The target is a bacteriocin immunity protein from Lewinellaceae.

Target sequence, possibly a single domain of the protein: MSINEILQAQFLEVVENQLRMDDPAETRLTLERLEQAGYSRQDSKKMISACVAVAIADTLSSNEPFDEARYIKNLNRLPDLPE

Starting nanobody, numbered sequentially along the chain: QVQLQESGGGLVMTGGSLRLSCAVSGRTDSVYFVAWFRQAPGKEREFVSGMMWFLYLIYSADSVKDRFTISRDKTKNTVYLQMNSLKPEDTAVYYCAAALRLILSPDVKPEEFDYWGQGTQVTVSS

All structures and binding effects described here were computed, and none was measured.

The first mutant, Y32→A/L55→D, was predicted to weaken binding severely and could not be placed reliably on the target. Binder Y32, in CDR1, had rested against target T59. L55, in CDR2, had hydrogen-bonded through its backbone to target Q18 and nestled against target I56, F66 and Y71. Aspartate would bring a charge into that greasy patch and alanine would remove the ring at 32, so either could have been responsible.

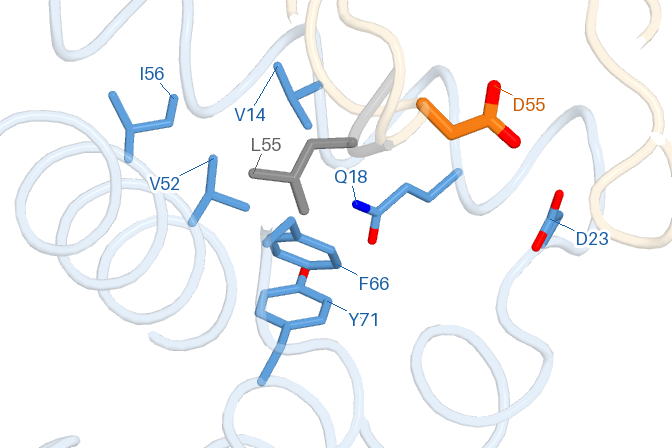
L55→D laid onto the earlier pose near target Q18, I56, F66 and Y71, with the old side chain gray, the new one orange and target residues blue. Dashes in these pictures mark polar contacts in a single prediction; a bond that most other predictions lack is treated as absent in the text.

L102→H, in CDR3, left the modelled interaction essentially unchanged. The leucine had leaned on target T59 and L60, and histidine kept both contacts while adding a hydrogen bond to the threonine. The site apparently accepted a polar ring, but the starting design remained the parent sequence.

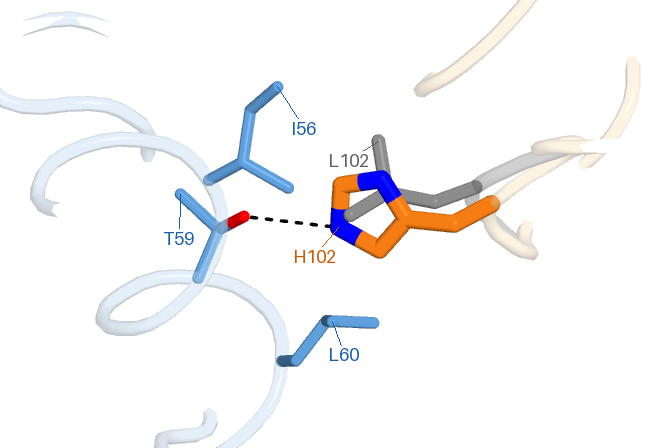
L102→H beside target I56, T59 and L60.

With Y56→F/P106→I, the modelled interaction got much weaker, and no dependable pose emerged. Binder Y56, in CDR2, had made a backbone hydrogen bond to target N17 and lain against N17, M21 and D23, while P106 in CDR3 only grazed target Q10. Losing the hydroxyl near an aspartate may have hurt, as may losing a proline that shaped the loop.

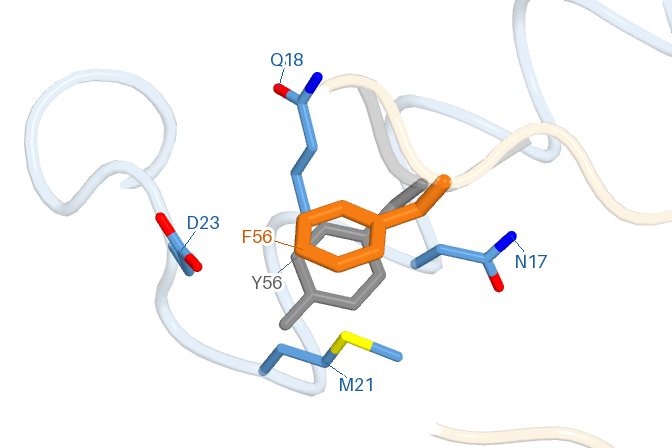
Y56→F among target N17, Q18, M21 and D23.

Y56→K/L57→M came out ahead in the prediction. The lysine kept the backbone bond to target N17, lay along Q18, M21 and D23, and formed a salt bridge with D23. That seems a natural fit, with a hydrocarbon stem for the methionine and a charged tip for the aspartate. Binder M57 kept the leucine's contact with target V14 and also reached F11.

Nearby, binder M51 picked up target M21, binder L55 met target A55, and framework K74 settled against target D23. Binder M52 left target I56, binder Y59 no longer rested on target Q10, and framework R72 lost its salt bridge to target D23. The gain could not be assigned to either mutation alone, and both entered the parent sequence.

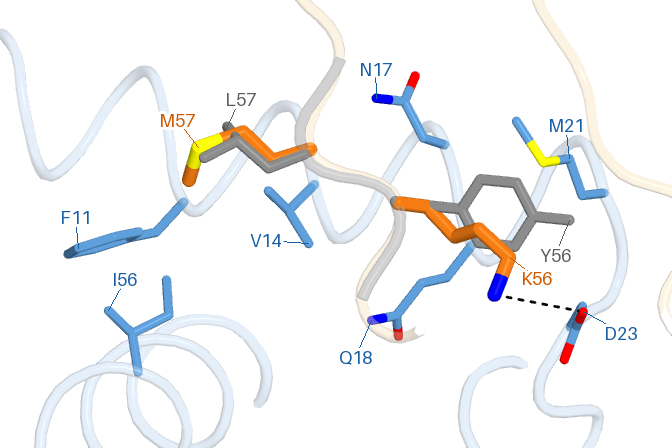
Y56→K/L57→M with target F11, V14, N17, Q18, M21 and D23.

L104→V, in CDR3, was predicted to weaken binding. Leucine had spanned target I56 and L60, whereas the shorter valine reached only L60. The lost contact may have mattered in this parent, or the loop may have accommodated a β-branched residue poorly.

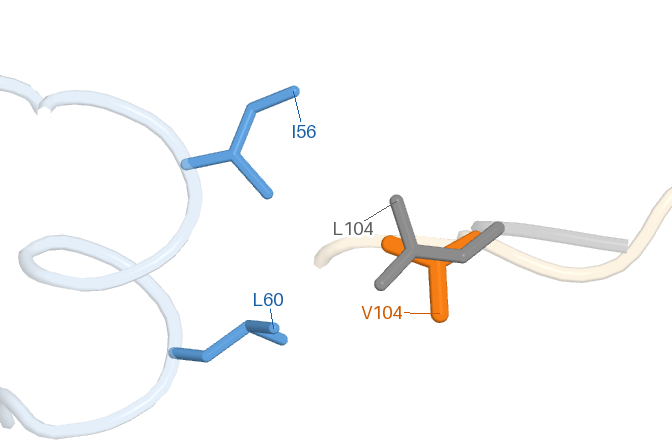
L104→V next to target I56 and L60.

F54→L was predicted to destabilize the complex greatly, leaving no trustworthy pose. This CDR2 phenylalanine had sat against target F66. Leucine is also hydrophobic, so the result suggested that the size or flat face of the ring was important.

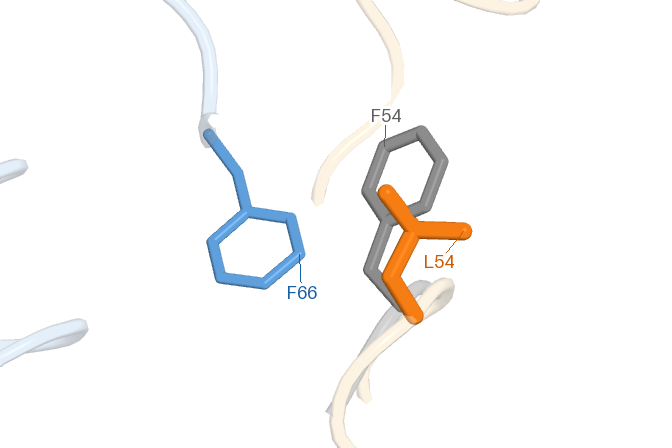
F54→L beside target F66.

Y32→L/I58→S came out far behind in the prediction, again without a settled pose. Binder Y32 had touched target T59 and hydrogen-bonded to the backbone of target E64, a bond leucine cannot make. I58, in CDR2, had rested on target N17, and serine offers much less surface. The two effects could not be separated.

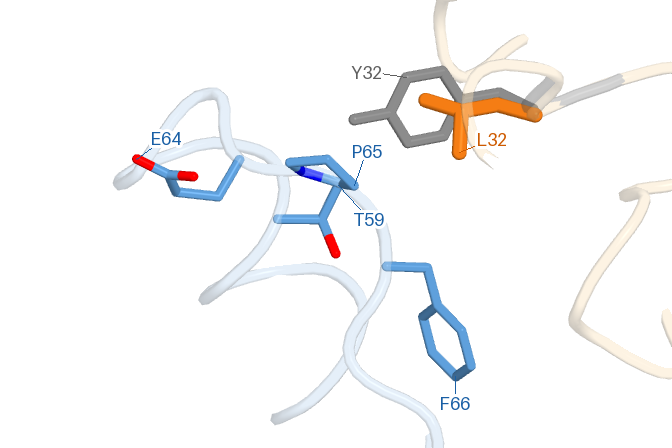
Y32→L laid onto the earlier pose, near target T59, E64, P65 and F66.

L102→H, now tried alongside K56 and M57, was predicted to strengthen binding. Locally there was little to explain it, since histidine touched only target T59 where leucine had also touched L60. The gains were in CDR2, where binder F54 added target P24, E68 and Y71. Meanwhile binder Y32 lost target T59, L55 lost target I56, and M57 lost target F11.

I would infer a small shift in the pose that seated F54 better. Because the same mutation had been neutral earlier, its value evidently depended on the surrounding sequence. H102 joined the parent sequence.

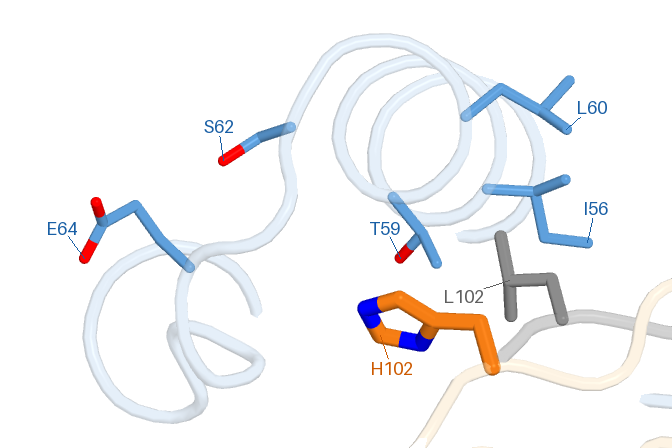
L102→H near target I56, T59, L60, S62 and E64.

K109→L was predicted to be harmless but brought no benefit. Neither residue at this CDR3 position made lasting contact with the target. Binder R72 regained its salt bridge to target D23 without improving the outcome, and the mutation was not kept.

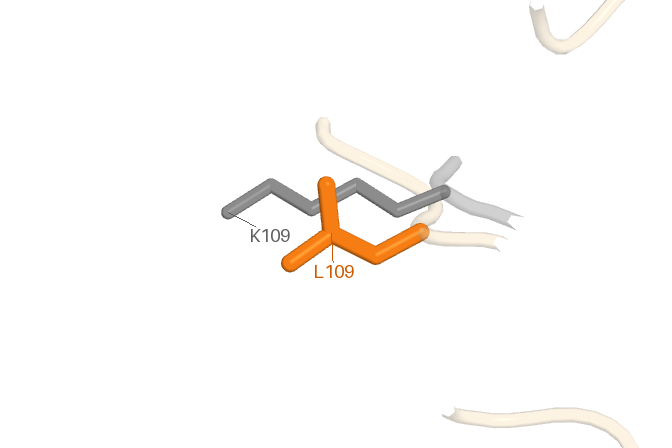
K109→L, with no target residue close enough to be drawn.

The modelled interaction got much weaker with L55→N. Asparagine preserved the backbone bond to target Q18 and the contact with F66, but gave up target A55 and Y71. Its neighbor in the binder, F54, also came away from target P24, E68 and Y71. A polar amide probably suited this hydrophobic patch poorly, and the backbone bond was not enough to compensate.

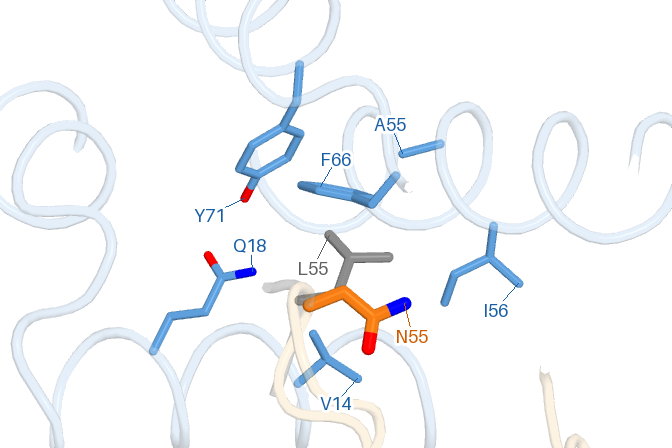
L55→N among target Q18, A55, F66 and Y71.

L55→P/H102→I was predicted to be very harmful and yielded no reliable pose. Binder L55 had bonded to target Q18 and fitted against target A55, F66 and Y71, while H102 had touched target T59. Proline restricts the backbone and lacks leucine's reach, making it my main suspect, although isoleucine at 102 was not tested alone.

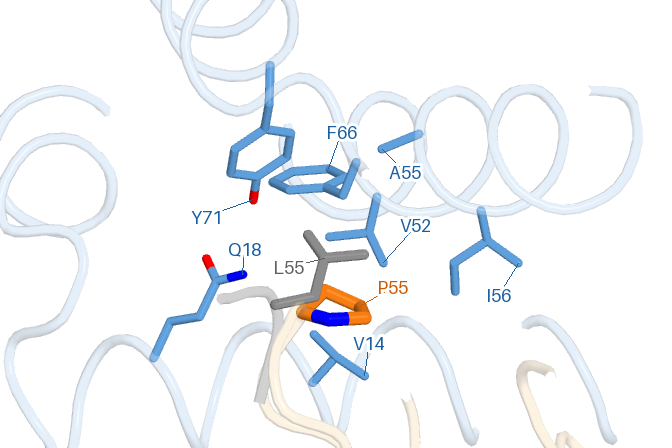
L55→P with target Q18, A55, I56, F66 and Y71.

Y59→H/L104→S was predicted to stabilize the complex. Binder position 59, in CDR2, had no persistent target contact before or after. L104 by now touched only target L60, and serine gave that up, while binder Y32 returned to target T59. These contacts do not really explain the gain, and neither mutation can be credited alone. They do show that a hydrophobic residue at 104 was dispensable in this setting, despite the earlier valine result. Both mutations were carried into the parent sequence.

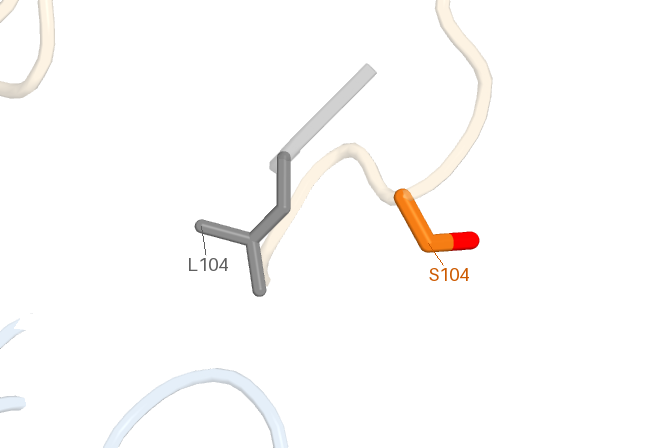
L104→S with the old binder laid onto the new pose and no target residue close enough to be drawn.

Y32→F made no appreciable difference to predicted binding. Phenylalanine rested on target T59 just as tyrosine had, suggesting that the hydroxyl contributed little in this pose. The parent sequence kept its tyrosine.

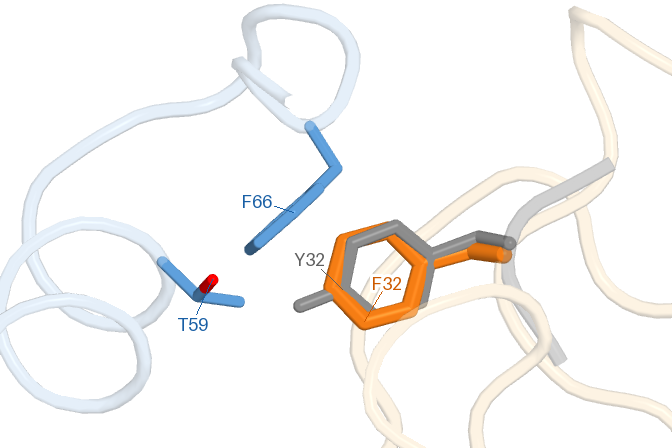
Y32→F beside target T59 and F66.

F54→N/K56→Y was predicted to weaken binding sharply. Of target P24, F66, E68 and Y71, which had surrounded binder F54, asparagine retained only F66. Tyrosine at 56 kept the backbone bond to target N17, but lost Q18 and exchanged the salt bridge to D23 for a hydrogen bond. Binder M57 gained target Q10, while M51, L55 and I58 lost target M21, A55 and N17, respectively. Removing both the ring and the charge seems to have loosened much of CDR2.

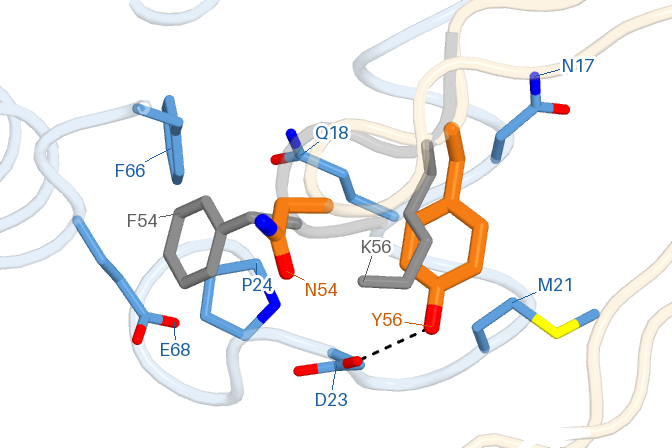
F54→N/K56→Y with target N17, Q18, M21, D23, P24, F66 and E68.

For K56→T/I58→L, the prediction was a greatly destabilized complex with no well-defined pose. Binder K56 had stretched along target N17, Q18 and M21 and paired with D23, a job for which threonine lacks both length and charge. Leucine at 58 also changed the shape of a side chain that had lain against target N17, and may have shared the blame.

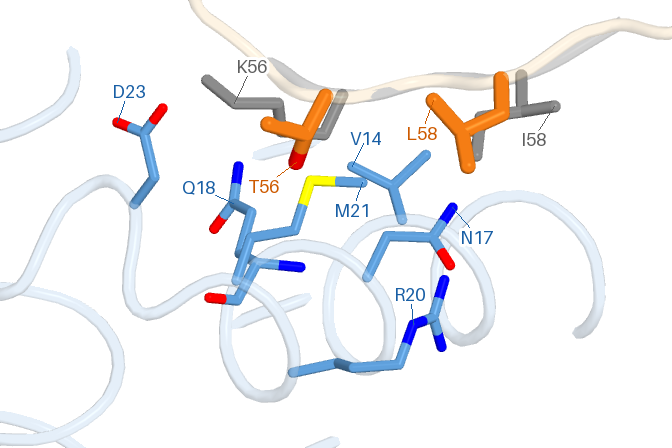
K56→T/I58→L near target N17, Q18, R20, M21 and D23.

F54→V/I58→P fell far behind in the prediction and could not be positioned with confidence. Valine is too small to cover target P24, F66, E68 and Y71 as the ring had. Proline, replacing the isoleucine next to target N17, could also have distorted CDR2.

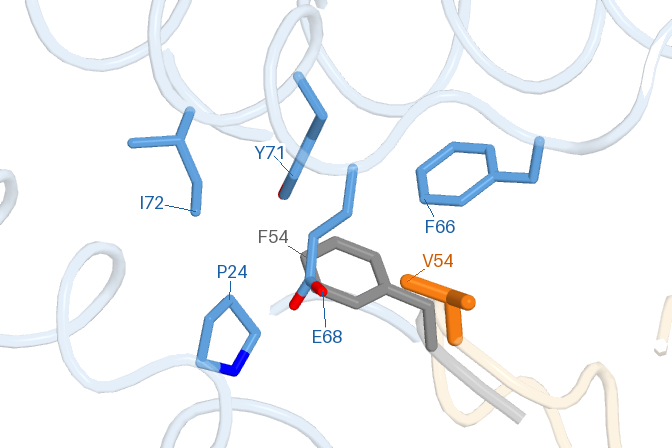
F54→V among target P24, F66, E68, Y71 and I72.

K56→R/I58→V was predicted to be strongly harmful, with no credible pose. Both changes were conservative, so charge and hydrophobicity alone apparently did not suffice. Arginine's broader tip may have fitted poorly by target M21 and D23, or valine may have given too little support against target N17. Position 58 was never changed alone, which leaves the question open.

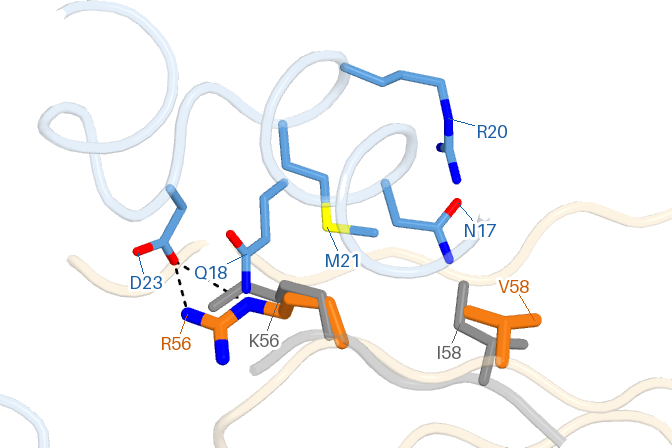
K56→R/I58→V beside target N17, Q18, R20, M21 and D23.

F54→L, repeated in the current parent sequence, made the modelled interaction far weaker. This time a pose was available to inspect: leucine held on to target F66 but lost P24, E68 and Y71. Binder L55 regained target I56, which did not make up for it. As a single mutation, this supported the inference that position 54 needed a broad aromatic side chain.

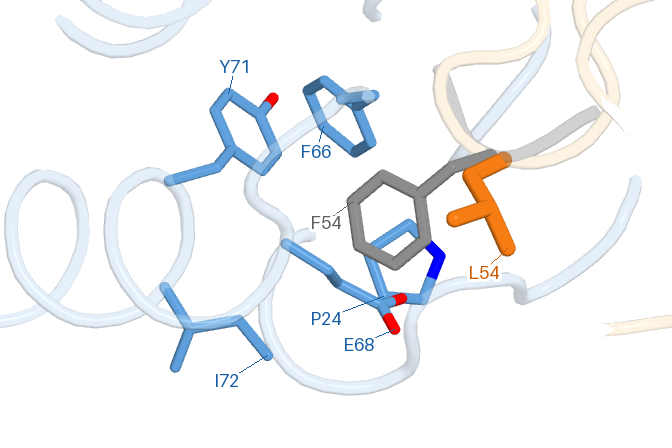
F54→L with target P24, F66, E68, Y71 and I72.

The best design was therefore the parent sequence carrying Y56→K/L57→M/Y59→H/L102→H/L104→S. It was predicted to bind far more strongly than the starting nanobody, with a confidently modelled interface.

Its sequence: QVQLQESGGGLVMTGGSLRLSCAVSGRTDSVYFVAWFRQAPGKEREFVSGMMWFLKMIHSADSVKDRFTISRDKTKNTVYLQMNSLKPEDTAVYYCAAALRHISSPDVKPEEFDYWGQGTQVTVSS

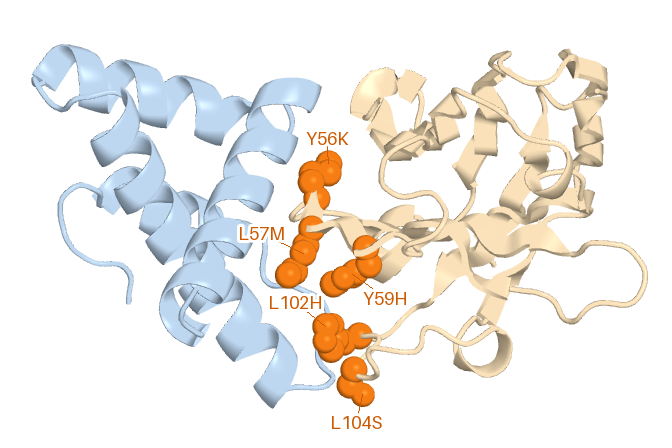
The final complex, with the target pale blue, the binder pale orange and side chains that differ from the start shown as orange spheres.

Against this target, the predictions favor an interface carried mainly by CDR2. The firmest preferences are phenylalanine at binder position 54, spanning target P24, F66, E68 and Y71, and leucine at 55, against target A55, F66 and Y71 with its backbone bonded to Q18. They also favor lysine at 56, which bonds through its backbone to target N17, crosses M21 and joins framework K74 in pairing with D23. Hydrophobic side chains flank it, with binder M57 on target V14 and I56, I58 on target N17, and M51 on target M21, which framework S71 also touches. The evidence for positions 56 to 58 comes from paired mutations and is less specific.

The edge of the interface appears more forgiving. Tyrosine or phenylalanine at binder position 32 serves against target T59, histidine at 102 suits target T59 and L60 in the improved background, and positions 59, 104 and 109 need no steady contact there. The predictions argue against smaller or nonaromatic residues at 54, polar residues or proline at 55, and replacing K56 and I58 together, even with close chemical relatives.